# Shaping a minibinder against a fungal glutathione transferase

The binder covers a surface of glutathione transferase formed by a serine-rich loop near the N-terminus, a cluster of aromatic side chains, a neighboring helix and the polar C-terminal stretch. Every structure and effect described here is a prediction, with no binding measurement behind it.

Target sequence: MSSIKLITLHAHSSGPNPWKVVIILEELKLPYTLVHETFSSIKSAPYTDINPNGRVPAIHDPNTGLTLWESGAIIEYLVESYDIEQKISHGLQSPQKWLEKQYLYFQVSGQGPYFGQYTWFARFHHEQLPSAKERYLNEIKRVIGVLNKILEGRNYLVGEKATYADLSFITWALIGQNAVESAGVDLEKEAPNYTGWIKRLLDRPAVKKALEEKEKASSTPTH

Starting binder, 88 residues: MRRRFTRADFEAARARLQRGLAAVRARILRAPERGESGTNAGIELHLLPEFIEMVLAKIDEFLRDGGSDREQSNLQALVEKAFADIAK

The two are predicted to dock like this:
Amino acid sequence: MSSIKLITLHAHSSGPNPWKVVIILEELKLPYTLVHETFSSIKSAPYTDINPNGRVPAIHDPNTGLTLWESGAIIEYLVESYDIEQKISHGLQSPQKWLEKQYLYFQVSGQGPYFGQYTWFARFHHEQLPSAKERYLNEIKRVIGVLNKILEGRNYLVGEKATYADLSFITWALIGQNAVESAGVDLEKEAPNYTGWIKRLLDRPAVKKALEEKEKASSTPTH
Amino acid sequence: MRRRFTRADFEAARARLQRGLAAVRARILRAPERGESGTNAGIELHLLPEFIEMVLAKIDEFLRDGGSDREQSNLQALVEKAFADIAK
């Protein structure tokens, strides 16, 4: 029946970036298996032989022999290799592919890292640094405002359907929503295009499944 | 003045954090049934395991390799924060 071999995804249950990739795998109905990495395992061999940057995600695709890291690159690779029917892309011949890449790069450079710095200073850092938290909270608000304005009069970032560009924002968007709402912002009032967009994306069956798997992984004693 | 954690204190903290992590994970599993999915409270609960896991990893590193006085002090602060967050 199917000849597609399982794609290996190196992940940590809590981190948002591997779950961006799980969403794409689920949308494309690709078979995959998760390899759990820990904060210590990512710092040394053998994992650093796979990804010298010592972060998750990374994949190995036995169908092509490719080992790849950087969640944005992995998403583009999966879409270009497997989204033959253009379910979540406009295809390589469409000029809209450049708008998809534009938004993917915005997610990778502007959303993830800055929402991550807020999260670090708010939740992970060993001391409280109010001015650092404020700086990164303001950047979360700014990015949400940019997306809200882009989405005026539209349901999705590019064209008339969800693409990998939209989907790439989901896991960090949930963290960003928590950050700003904990600070007293009513996002449905302040950024209705943005909140409507996130709700549409969360209603997708593949997205629901990926996030359910994340909750299961987070709740399961895995060693 | 807060008492400096000994090696035994970090070992006890590790065991306590492992139990706290299990309790938080159990609550995450029940969040859909409790109507907490997608709420601010559900999102906060979801982020807590990652913090606890980082602290556990840092305890393991410290017990294995040791560390400077500054590294010990920072780790102790993280442990105390994790206890407080779990208690919420």
């Amino acid at each position: 029946m199917s000849s597609i071999k399982l794609i290996t995804l190196h992940a940590h249950s809590s981190g948002p970036n591997p779950w961006k990739v799980v969403i794409i795998l689920e949308e494309l109905k690709l078979p995959y298996t998760l390899v759990h990495e820990t904060f210590s395992s990512i710092k040394s061999a053998p994992y650093t032989d796979i990804n010298p940057n010592g972060r998750v995600p990374a994949i190995h695709d036995p169908n092509t022999g490719l080992t790849l890291w950087e969640s944005g690159a992995i998403i583009e690779y999966l879409v270009e290799s497997y989204d033959i029917e253009q379910k979540i892309s406009h295809g390589l011949q469409s000029p809209q592919k450049w708008l998809e890449k534009q938004y993917l790069y915005f997610q990778v450079s502007g959303q993830g890292p800055y929402f991550g710095q807020y999260t670090w200073f708010a939740r992970f850092h060993h001391e409280q640094l109010p001015s650092a938290k404020e700086r990164y909270l303001n950047e979360i608000k700014r990015v949400i405002g940019v997306l809200n304005k882009i989405l005026e009069g539209r349901n999705y970032l590019v064209g008339e359907k969800a693409t990998y560009a939209d989907l790439s924002f989901i896991t960090w968007a949930l963290i960003g929503q928590n950050a700003v709402e904990s600070a007293g912002v009513d996002l449905e009032k302040e950024a209705p295009n943005y909140t409507g967009w996130i709700k549409r994306l969360l209603d997708r069956p593949a997205v629901k499944k990926a996030l359910e798997e994340k909750e299961k992984a987070s709740s399961t004693p895995t060693h | 003045m807060r008492r400096r954690f000994t090696r035994a204190d970090f070992e006890a903290a590790r065991a306590r954090l492992q139990r706290g992590l299990a309790a938080v994970r159990a609550r995450i599993l029940r969040a859909p049934e409790r109507g907490e999915s997608g709420t601010n409270a559900g999102i906060e609960l979801h982020l807590l395991p990652e913090f606890i896991e980082m602290v556990l990893a840092k305890i393991d590193e410290f017990l294995r390799d040791g560390g400077s006085d500054r590294e010990q002090s920072n780790l102790q602060a993280l442990v105390e924060k994790a206890f407080a967050d779990i208690a919420k």

Each round changes the parent sequence, meaning the best design so far.

## Round 1

Problem: Binder S37 grazes target E215, while binder E53 hydrogen-bonds to target H12 and rests on F39. What do S37E and E53T do?

Solution: Predicted affinity decreases, so the parent stays. E37 finds no steady partner, and T53 keeps only target F39. Losing the carboxylate at 53 may contribute.

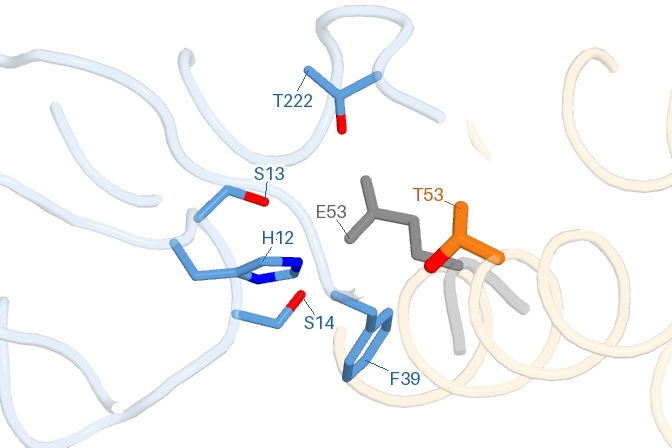
E53T near target H12 and F39, with the old side chain gray, the new one orange and target residues blue. Dashes in these pictures mark polar contacts in a single prediction; the text goes by what most predictions agree on, which may be fewer bonds.

## Round 2

Problem: Binder L29 lies against target S219, and binder L47 against target R123 and I175. How do L29N and L47H fare?

Solution: The pair is computed to be unfavorable and is dropped. Both keep their neighbors, but polar histidine may suit target I175 less well than leucine does.

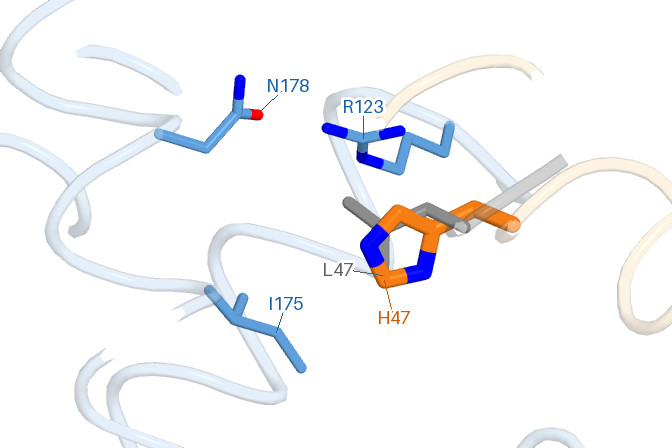
L47H with target R123, I175 and N178.

## Round 3

Problem: With the same leucines on the same partners, what about L29M and L47R?

Solution: They are predicted to impair binding severely and are discarded. M29 still meets target S219. R47 gains a backbone hydrogen bond with target R123 but leaves I175. A positive charge beside another arginine is plausibly costly.

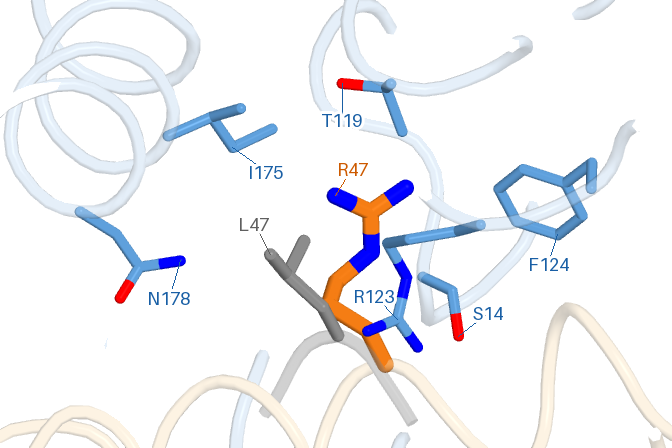
L47R with target R123, F124 and I175.

## Round 4

Problem: Binder P32 skims target E215. Binder E50 contacts target S14, F39 and F124, with a backbone hydrogen bond to S14. What follows from P32R and E50W?

Solution: Predicted affinity increases, and both enter the parent sequence. R32 lies along target E215 and K216. W50 keeps the old contacts and adds target G15 and P16. Its broad ring probably suits this largely nonpolar patch.

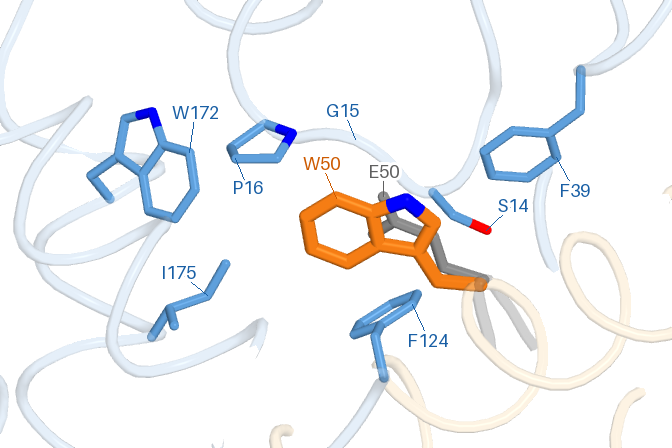
E50W with target S14, G15, P16, F39 and F124.

## Round 5

Problem: Binder H46 rests on target E215, and binder M54 on target F39 and F124. What happens with H46N and M54F?

Solution: The pair is predicted to be beneficial and is carried forward. N46 hardly reaches target E215, which now forms a salt bridge with binder R32. F54 contacts target F39, W120 and F124. Aromatic packing may help, though neither change is tested alone.

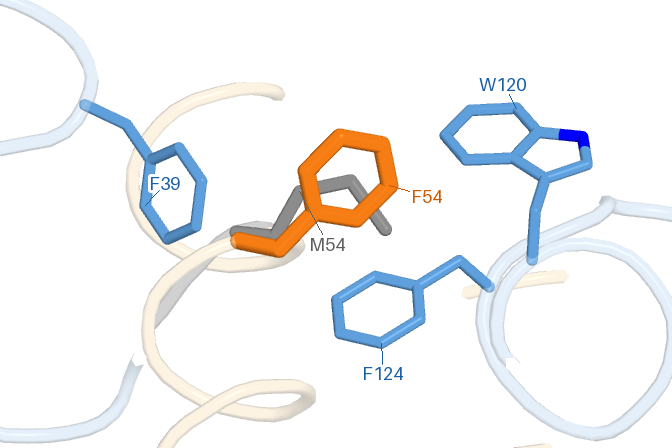
M54F with target F39, W120 and F124.

## Round 6

Problem: Binder L56 brushes target H223, and binder A57 sits on target F39. What is the effect of L56Q and A57L?

Solution: They are predicted to diminish binding, leaving the parent in place. Q56 has no steady contact, while L57 adds target S40. Binder N40 loses hydrogen bonds to target N178 and S182, so the added bulk may shift the binder.

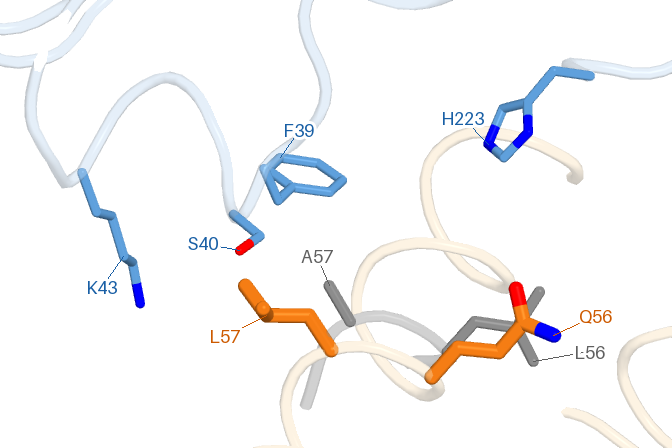
A57L and L56Q with target F39, S40 and H223.

## Round 7

Problem: Binder I43 contacts target L174 and N178. Binder E53 now hydrogen-bonds to target H12, S14 and T222. How do I43Y and E53Q compare?

Solution: The pair is predicted to be deleterious and is not kept. Y43 adds target I175, but Q53 retains only the S14 hydrogen bond and the F39 contact. As in round 1, the missing carboxylate is a possible cause.

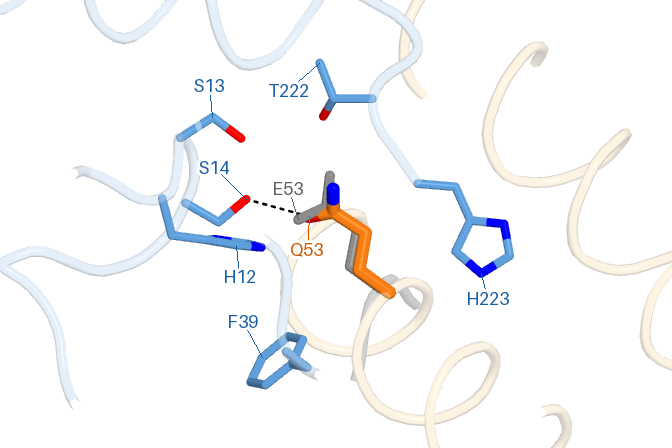
E53Q with target H12, S14, F39 and T222.

## Round 8

Problem: Binder A57 touches target F39, and binder L78 touches target H126. What comes of A57L with L78F?

Solution: Predicted affinity decreases sharply, and the parent stands. L57 again reaches target S40, and F78 adds target W120 and H125, yet contacts with target S218, E215 and S182 are lost elsewhere. Crowding may be responsible, and both designs containing A57L fall behind.

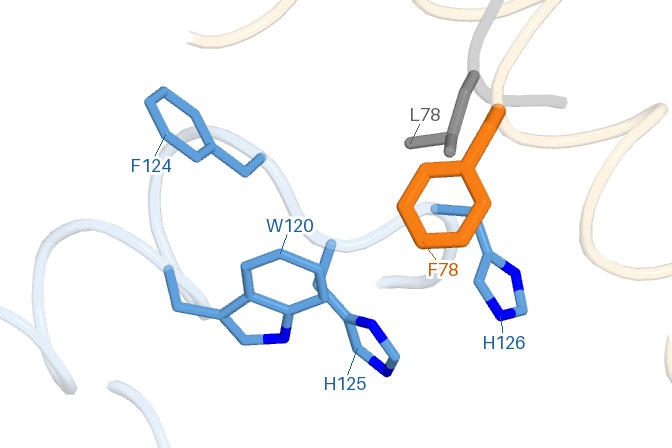
L78F with target W120, H125 and H126.

## Round 9

Problem: Binder E44 forms a salt bridge with target R123 and a hydrogen bond with N178. Binder L78 rests on target H126. What do E44W and L78S do?

Solution: They are predicted to be neutral and are not adopted. W44 lies against target R123 and makes a backbone hydrogen bond with it, perhaps offsetting the lost salt bridge. S78 only grazes target F124 and H126.

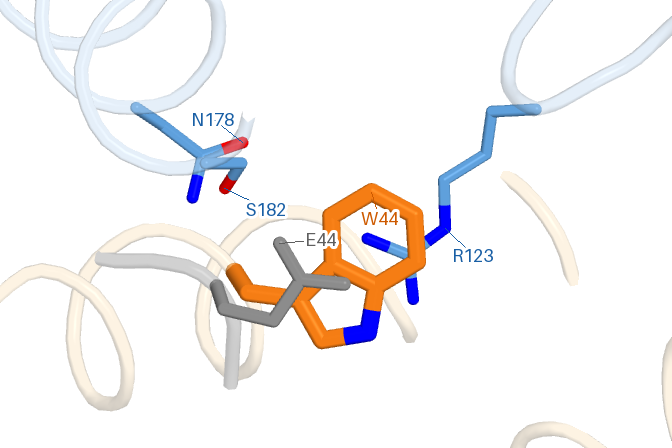
E44W with target R123, N178 and S182.

## Round 10

Problem: Binder N40 hydrogen-bonds to target N178 and S182, and binder F54 meets target F39, W120 and F124. How do N40D and F54L fare?

Solution: The pair is computed to be strongly unfavorable and is rejected. D40 keeps only a backbone hydrogen bond to target N178 and sits near the negative E181. L54 keeps all three neighbors with a smaller surface. Charge repulsion, looser packing or both could be responsible.

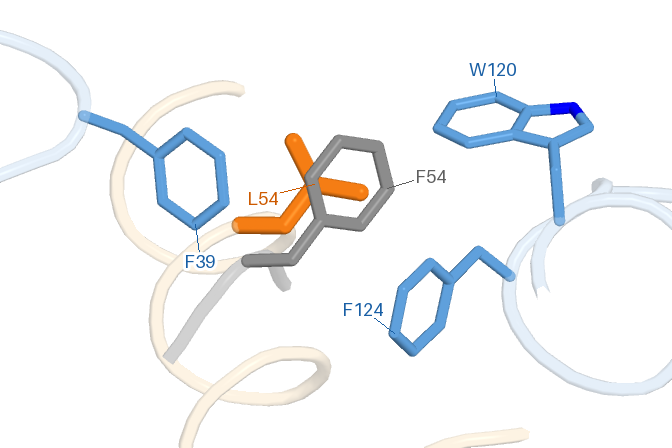
F54L with target F39, W120 and F124.

## Round 11

Problem: Binder L29 now only brushes target S219. What does L29G do?

Solution: The change is predicted to be neutral, and the parent keeps leucine. G29 also brushes target S219. This side chain seems to matter little, which points toward position 47 as the cost in rounds 2 and 3.

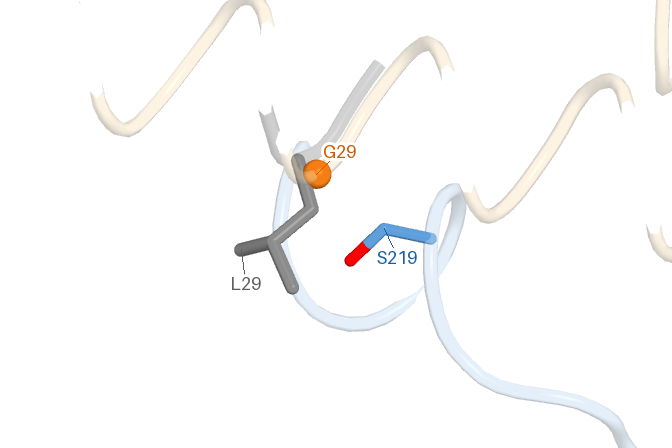
L29G with target S219.

## Round 12

Problem: Binder W50 covers target S14, G15, P16, F39, T119 and F124. What happens with the reversion W50E?

Solution: It is predicted to impair binding, so tryptophan stays. E50 picks up target H12 but gives up G15, P16 and T119, and binder N40 loses its hydrogen bonds. This isolated change suggests that the patch prefers a nonpolar side chain to a carboxylate.

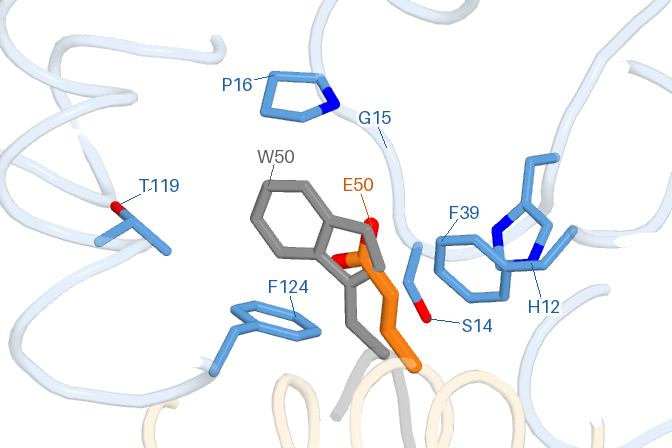
W50E with target H12, S14, G15, P16, F39, T119 and F124.

## Round 13

Problem: Binder P49 makes faint contact with target S14. What is the effect of P49K?

Solution: It is predicted to boost binding and joins the parent sequence. K49 hydrogen-bonds to target S13 and S14 and lies against S218. Longer reach probably helps, and removing proline may also ease the helix.

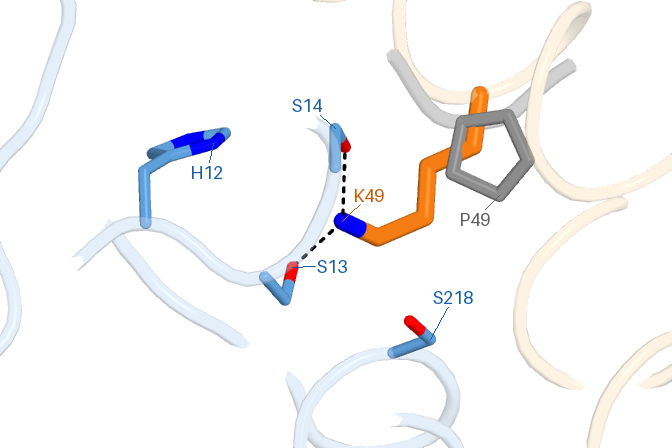
P49K with target S13, S14 and S218.

## Round 14

Problem: Binder R32 now forms a salt bridge with target E212 and contacts E215 and K216. Binder W50 covers target S14, G15, P16, F39 and F124. What about R32F and W50M?

Solution: Predicted affinity is about unchanged, and the parent stays. F32 touches the same three residues without a salt bridge. M50 keeps target S14, F39 and F124, so a flexible nonpolar chain may suffice.

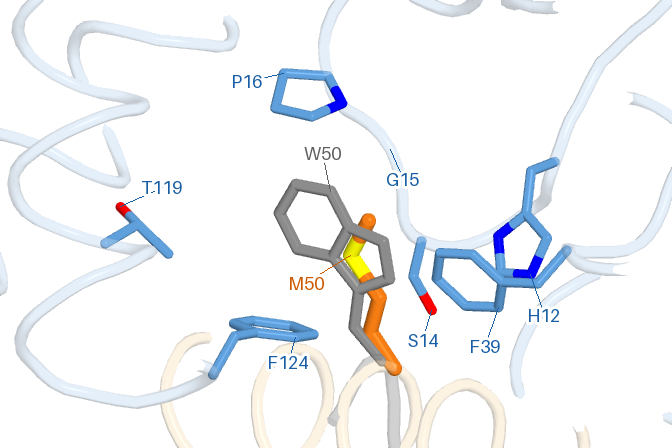
W50M with target S14, G15, P16, F39 and F124.

## Round 15

Problem: Binder F51 rests on target R123 and F124. How does F51M compare?

Solution: The change is predicted to be neutral and is left out. M51 contacts only target F124, suggesting that nonpolar contact here does not require a ring.

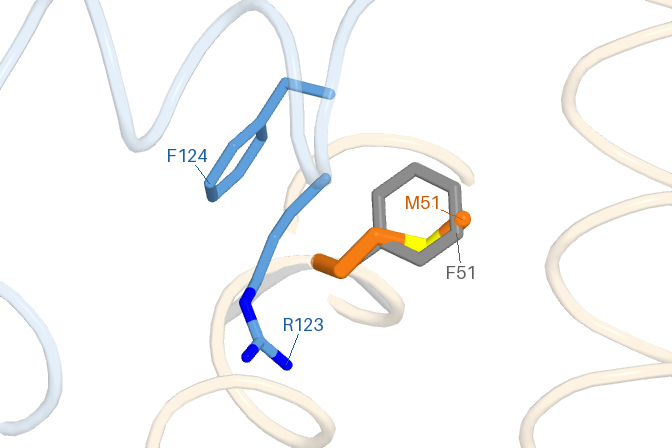
F51M with target R123 and F124.

## Round 16

Problem: Binder R32 meets target E212, E215 and K216. Binder K49 hydrogen-bonds to target S13 and S14 and touches S218. What do R32V and K49F do?

Solution: The pair is predicted to be neutral, so the parent remains. V32 keeps only target E215, and F49 only target S218. The gain in round 13 may therefore owe more to reaching S218 or removing proline than to hydrogen bonds.

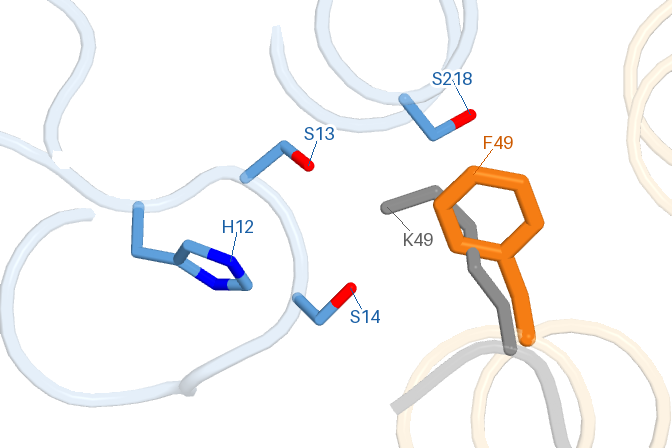
K49F with target S13, S14 and S218.

## What the target wants

The best design comes from round 13 and carries P32R, H46N, P49K, E50W and M54F. Its interface is confidently modelled, and its predicted binding is far better than that of the starting binder.

Final sequence: MRRRFTRADFEAARARLQRGLAAVRARILRARERGESGTNAGIELNLLKWFIEFVLAKIDEFLRDGGSDREQSNLQALVEKAFADIAK

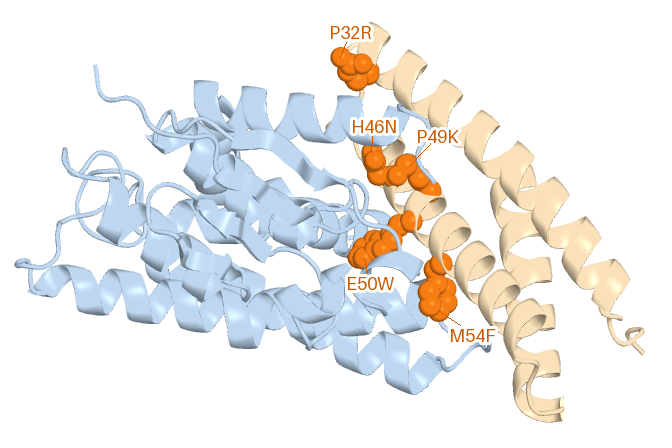
The final complex, with the target pale blue, the binder pale orange and side chains that differ from the start as orange spheres.

The binder's second helix carries most of the interface. The predictions favor large nonpolar side chains at binder positions 50, 51 and 54, against target F39, W120 and F124, with methionine tolerated at 50 and 51. They favor leucine at 47 beside target I175, and lysine over proline at 49, where phenylalanine also appears acceptable.

With less certainty, because these changes came in pairs, they favor keeping binder N40 near target N178, E53 by target S14, and a small residue at 57. Binder positions 29 and 32 look permissive.

The predictions argue against a carboxylate at binder position 50, and probably against one at 40, a positive charge at 47 or added bulk at 57. Extra contacts alone do not ensure better predicted binding.